# Mutating a Minibinder Against a Putative Ester Cyclase

The target, a putative ester cyclase from Cyanophyceae: MNNPGNKQIVMRFYEAFNDRNLDKLDRVLQSGWMIHPQLPGQGSALQKYKPIAAAFLAAFPDLQFKIEGTIAEDDTVAVRATIVGTQRGKWLGVAPTGQRIQIVAHDFHRIEAGQIAESWHLEDWLLGMQQMKATI

The starting minibinder, 85 residues long: DEELRAYLEEYRDTLERDIAWLRRRKDGEAPPMIKPKLRKLRAVEAALERDDTDLMLLMAAAQGNADFDDISEEAIDAILRRYRR

Modelled complex:
Amino acid sequence: MNNPGNKQIVMRFYEAFNDRNLDKLDRVLQSGWMIHPQLPGQGSALQKYKPIAAAFLAAFPDLQFKIEGTIAEDDTVAVRATIVGTQRGKWLGVAPTGQRIQIVAHDFHRIEAGQIAESWHLEDWLLGMQQMKATI
Amino acid sequence: DEELRAYLEEYRDTLERDIAWLRRRKDGEAPPMIKPKLRKLRAVEAALERDDTDLMLLMAAAQGNADFDDISEEAIDAILRRYRR
Repeated sequence: MNNPGNKQIVMRFYEAFNDRNLDKLDRVLQSGWMIHPQLPGQGSALQKYKPIAAAFLAAFPDLQFKIEGTIAEDDTVAVRATIVGTQRGKWLGVAPTGQRIQIVAHDFHRIEAGQIAESWHLEDWLLGMQQMKATI
Repeated sequence: DEELRAYLEEYRDTLERDIAWLRRRKDGEAPPMIKPKLRKLRAVEAALERDDTDLMLLMAAAQGNADFDDISEEAIDAILRRYRR
């Protein structure tokens, strides 16, 4: 069963990043939200994710998710996005270089009761590391 | 180590599940999502088969797992040079 409302719910996840307002995630994600790959440590996935997301926004102050395509079927939304930004802070062990990144993100989100219940993030950070480490 | 391998095996399984779901779709957005996932799947499979600890560590760190993000910039450079051959 296609559910076009599920696409709108998922778009709000990326709007939180594009608006640089991660507090919006509190309404988009279920309290029991699960993220894959799993984040280490204690506490909810959202509690563990928010500091990582904040560091991401700080490392790339002009960060944008550009949504290139979506597929919604049943309770699942698949997203193809491009992440763009300029590196101004340390990210994934790489000191800031001022290089621009442009990488693909392919995410899956499972929707339950109008919120995202579960997400799978696959981002091309091997390419991102190559871009960040490239000589200007 | 066993934790790093287990993490990469979960990542492989996720890629396989995603690809299978996408292949069942009759949506023009499916092919551009499938191709990069297949490329990544092949790289993860190769790392697991070779038991290439440095490459597995880089892949885990690139996915944002803090347990495996203690890789040095020198090691990153060395691994990336191997990828450019």

The site spans a sheet bearing target I71, H106, F108, W120 and L122, with charged E73 and R80 nearby. It also includes a helix carrying W125, L126, M129 and K133, and loops around P37, L92 and D124.

All structures and binding changes here are computed predictions, not measurements. Each mutant alters the binder and is compared with its parent, the best design so far.

## 1. W21H, L22Y and A66I

In the presence of W21H, L22Y and A66I, predicted binding appears greatly diminished. In the parent's first helix, W21 and L22 both rest on target F108, while loop residue A66 grazes target P40. Disturbing this hydrophobic packing may be costly, but the mutant cannot be placed reliably, so the cause is uncertain.

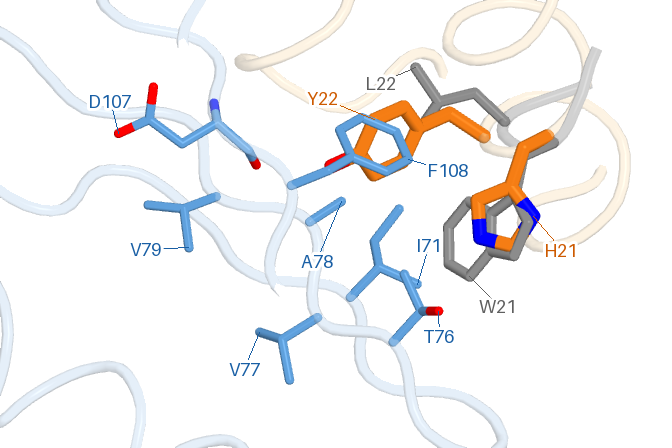
W21H and L22Y overlaid on the parent's pose, with old side chains gray, new ones orange, and target residues, including I71 and F108, blue. Only one of the repeated predictions is pictured each time, with dashes for its possible hydrogen bonds; a bond that most other predictions lack is treated as absent in the text.

## 2. L22Q and N65D

Here L22Q and N65D are examined, and modelled binding is diminished. Glutamine puts a polar amide where leucine met target F108, and aspartate adds charge near target Q38 and P40. Without a trustworthy pose, neither explanation can be checked.

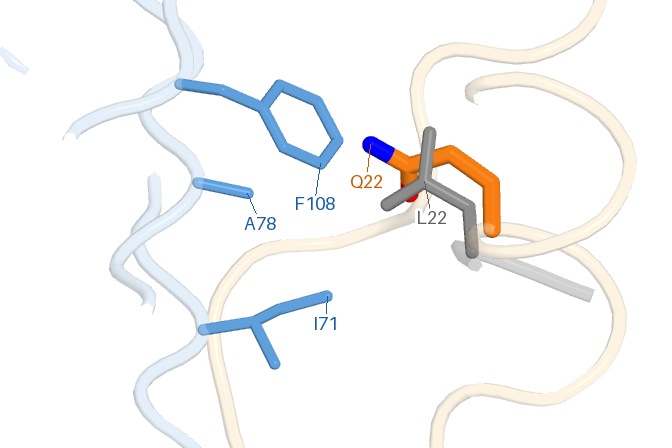
L22Q overlaid on the parent's pose, beside target I71, A78 and F108.

## 3. Y11H

If Y11H goes ahead, the parent is predicted to be roughly matched. This first-helix position trades packing on target L122 for packing on target P37, apparently an even exchange. The parent is retained.

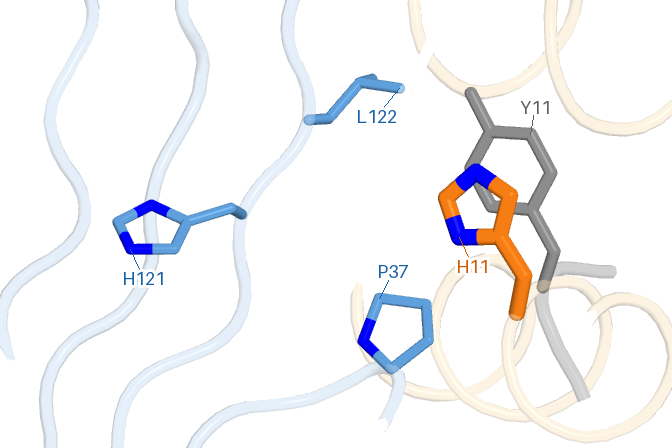
Y11H with target P37, H121 and L122.

## 4. A61F

A61F is expected to leave binding about as it is. Alanine in the third helix only brushes target L92, whereas phenylalanine reaches target M129. A hydrogen bond lost elsewhere may offset that gain, and the mutation is set aside.

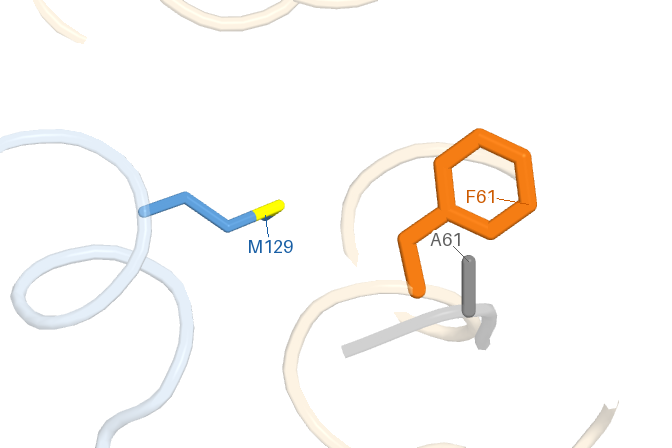
A61F beside target M129.

## 5. E10T, R17I and Y83W

Given E10T, R17I and Y83W, the model expects greatly diminished binding. Binder E10 and R17 only skim the target, while Y83, in the fourth helix, leans on target L126. These modest contacts do not explain the loss, and the mutant's placement is uncertain.

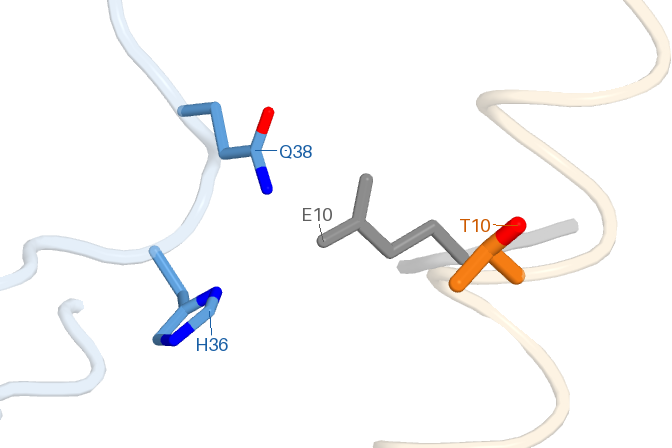
E10T overlaid on the parent's pose, near target H36 and Q38.

## 6. Q63S

The change is Q63S, and the predicted hold on the target is tighter. Glutamine in the third helix lies against target P37; serine merely grazes target W125. Meanwhile binder A62 gains target L126, and binder W21 gains target A78, so the smaller side chain may let other residues settle. This mutant becomes the parent.

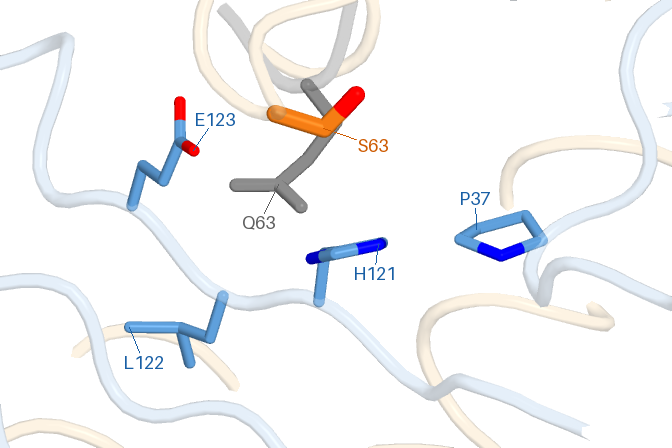
Q63S with target P37, H121, L122 and E123.

## 7. Y7F and E10A

With Y7F and E10A present, modelled binding appears diminished. Binder E10 hydrogen-bonds to target H36 and the Q38 backbone, which alanine's methyl group cannot do. Binder F7 keeps target P37 but loses Q38. Together, the mutations probably loosen the first helix from this loop.

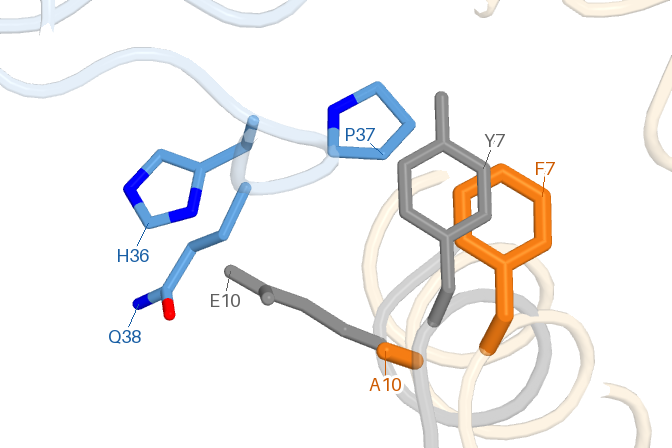
Y7F and E10A with target H36, P37 and Q38.

## 8. L22V and A62L

L22V and A62L are examined together, and they diminish predicted binding. The shorter valine no longer holds target F108. Leucine at 62 adds contact with target M129, but its backbone loses a hydrogen bond to target W125. Either loss could matter.

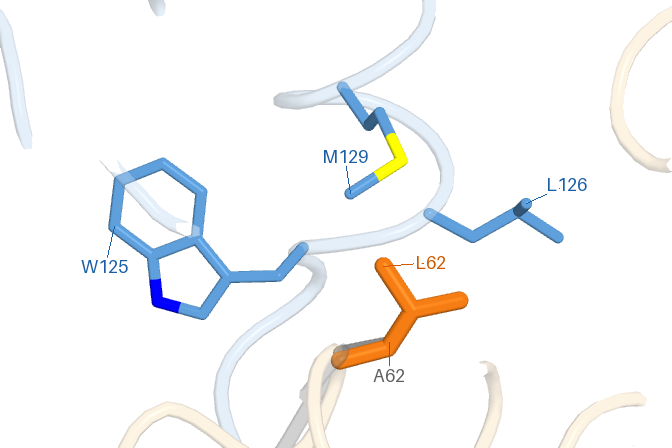
A62L with target W125, L126 and M129.

## 9. F68Q

If F68Q is made, the parent is expected to remain the better binder. This loop residue leaves target P40 for W91 and L92, hydrogen-bonding to the latter's backbone. The new contacts apparently fail to repay the losses, which include binder K37's packing on target L122.

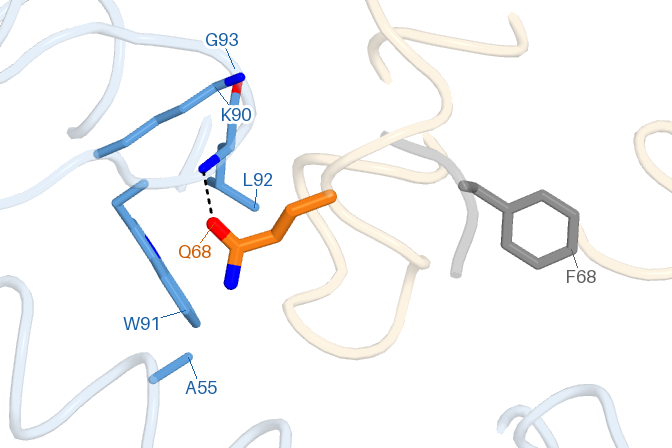
F68Q near target W91 and L92, with the parent overlaid on the mutant's pose.

## 10. L15F and G64D

L15F and G64D are expected to weaken binding sharply. Position 15 meets target L122 either way. Aspartate at 64 touches target W91 but brings negative charge close to target E123. Repulsion and the loss of a flexible loop glycine are plausible causes, though neither mutation is tested alone.

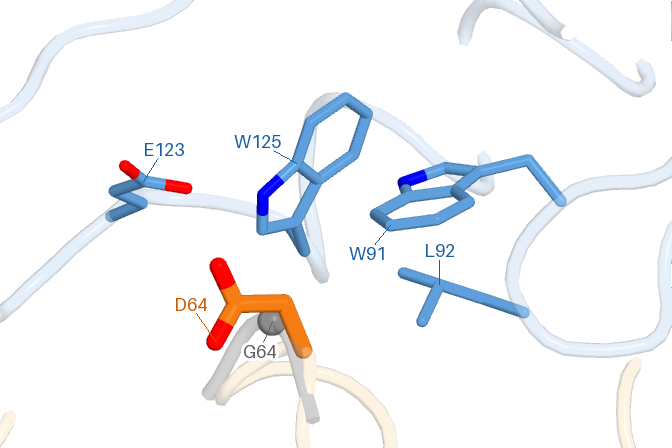
G64D with target W91, L92, E123 and W125.

## 11. T14D

Given T14D, the model expects essentially unaltered binding. Both side chains lie against target W120, suggesting that this first-helix position tolerates a small charged residue. The parent keeps threonine.

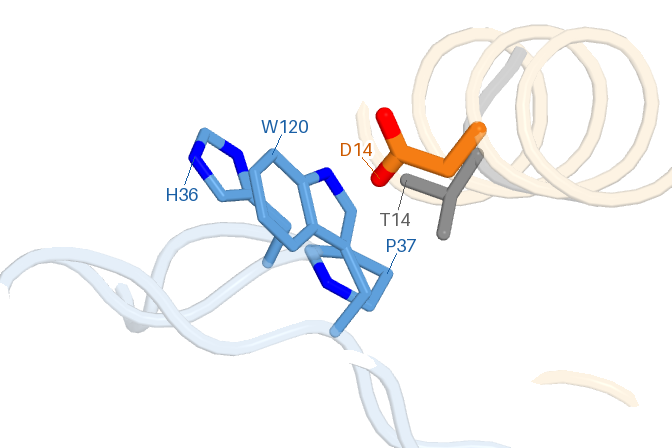
T14D with target H36, P37 and W120.

## 12. M33F

The change is M33F, and the computed hold is looser. Phenylalanine in the second helix keeps methionine's contacts with target A78, V79, R80 and H106, and adds I71. The contacts do not explain the decline; flexible methionine may simply fit the sheet better.

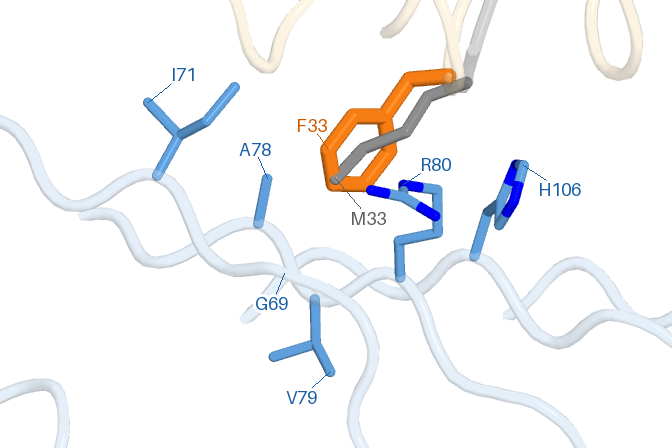
M33F with target I71, A78, V79, R80 and H106.

## 13. R25Q, K40Y and I76V

In the presence of R25Q, K40Y and I76V, predicted binding appears greatly enhanced. Lysine in the second helix meets only target L122. Tyrosine also packs against target D124 and L126, and hydrogen-bonds to D124 and the backbone of W125 and L126. A ring tipped with a hydroxyl suits this mixed surface.

Binder Q25 replaces a salt bridge to target E73 with a hydrogen bond, and V76 has less contact with target K133. Tyrosine seems the likeliest contributor, but its effect is not isolated. All three mutations enter the parent.

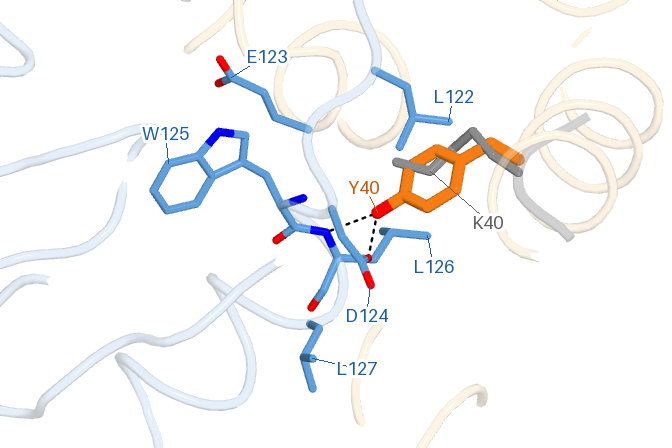
K40Y with target L122, D124, W125 and L126.

## 14. R17M, M59K and R84E

Here R17M, M59K and R84E are examined, and modelled binding is greatly diminished. Position 17 still meets target W120, and position 84 still skims target Q130. Lysine at 59, however, loses methionine's contact with target L126, suggesting that charge is poorly suited to this hydrophobic patch.

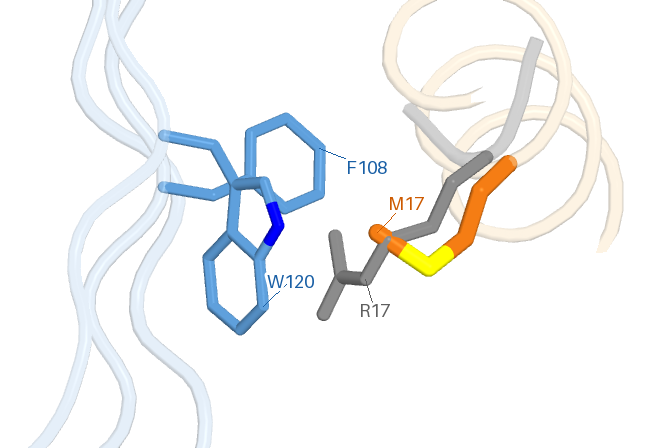
R17M with target F108 and W120.

## 15. K37E and F68Q

If K37E and F68Q go ahead, the parent is predicted to be outperformed. In the second helix, glutamate hydrogen-bonds to the side chain of target H106, whereas lysine bonded to its backbone. Binder Q68 moves from target P40 to W91, and binder Y11 gains a hydrogen bond to the target H121 backbone.

Because F68Q alone was unfavorable, K37E probably drives the gain, although the parent has since changed. Both mutations are carried forward.

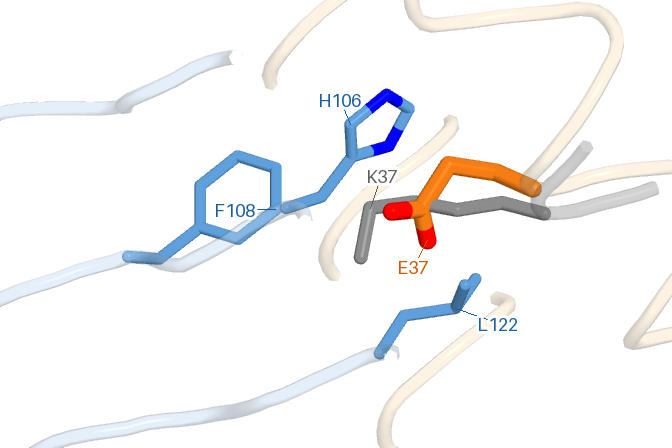
K37E with target H106, F108 and L122.

## 16. P36L

P36L is expected to leave binding much as it is. Proline in the second helix touches target H106, and leucine extends to V104, L122 and D124. Binder M33 loses target A78 and F108, however, perhaps cancelling the benefit. Proline stays.

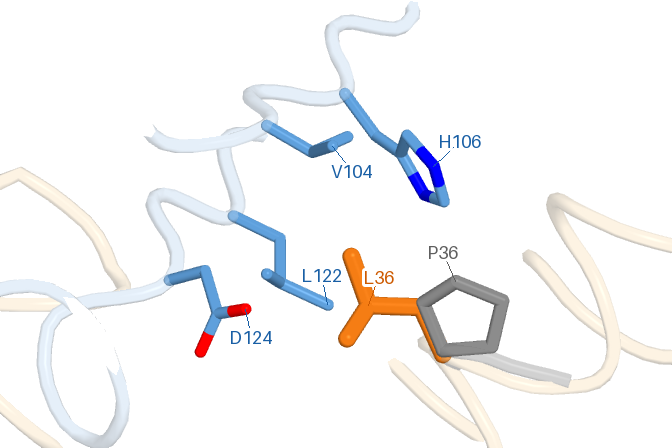
P36L with target V104, H106, L122 and D124.

## 17. N65V

Given N65V, the model expects diminished binding. Both loop residues contact target L39, so the cause may be indirect. Binder E10 gains hydrogen bonds, but Y11 loses its bond to target H121, and E37 and L58 lose packing.

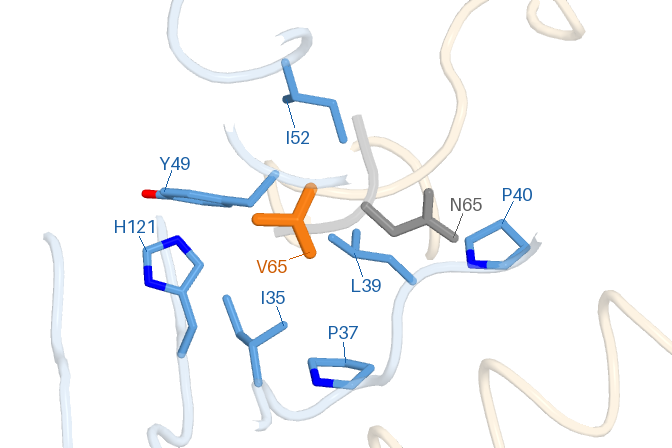
N65V with target P37, L39, P40 and H121.

## 18. E37R and I71L

The changes are E37R and I71L, and the predicted hold is much looser. Arginine keeps a hydrogen bond to target H106 and adds packing on F108, while binder loop residue 71 still touches target L92. Elsewhere, binder Y11 loses its bond to target H121, and M33 loses target F108. The larger, positive side chain may disturb the fit, but the mutations cannot be separated.

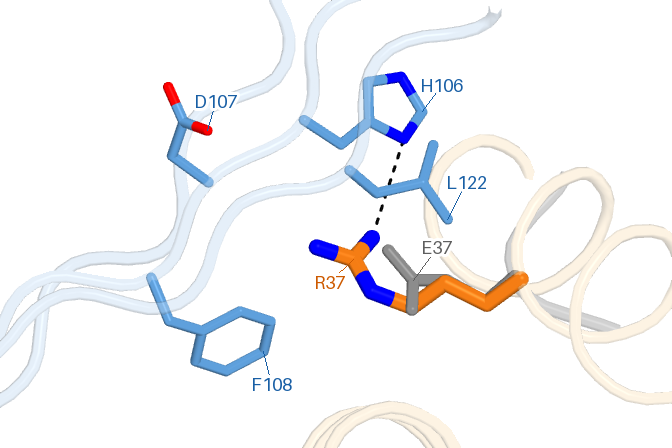
E37R with target H106, D107, F108 and L122.

## The resulting design

The best design is mutant 15, which carries R25Q, K37E, K40Y, Q63S, F68Q and I76V and is predicted to bind far better than the starting minibinder.

Its sequence: DEELRAYLEEYRDTLERDIAWLRRQKDGEAPPMIKPELRYLRAVEAALERDDTDLMLLMAAASGNADQDDISEEAVDAILRRYRR

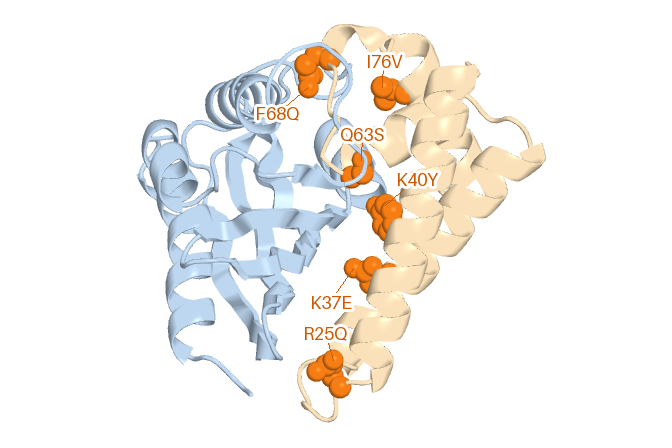
The final complex, with the target pale blue, the binder pale orange and side chains that differ from the start as orange spheres.

## What the target wants from a binder

The predictions favor hydrophobic coverage of two patches. Binder W21, L22 and M33 cover the sheet around target F108, while binder L58, M59, V76 and L80 cover the helix bearing target L126 and M129.

Favored polar contacts come from tyrosine at 40 reaching target D124 and the adjacent backbone, glutamate at 37 meeting target H106, and glutamine at 25 meeting target E73, although each arrived alongside other mutations. Small residues appear preferable at binder positions 62 to 64, with serine at 63 supported by a single mutation.

The model disfavors phenylalanine at 33 and valine at 65. Combined mutants also caution against replacing L22, placing positive charge at 37 or 59, or bringing an acid near target E123. Extra bulk and extra contacts alone do not ensure better predicted binding.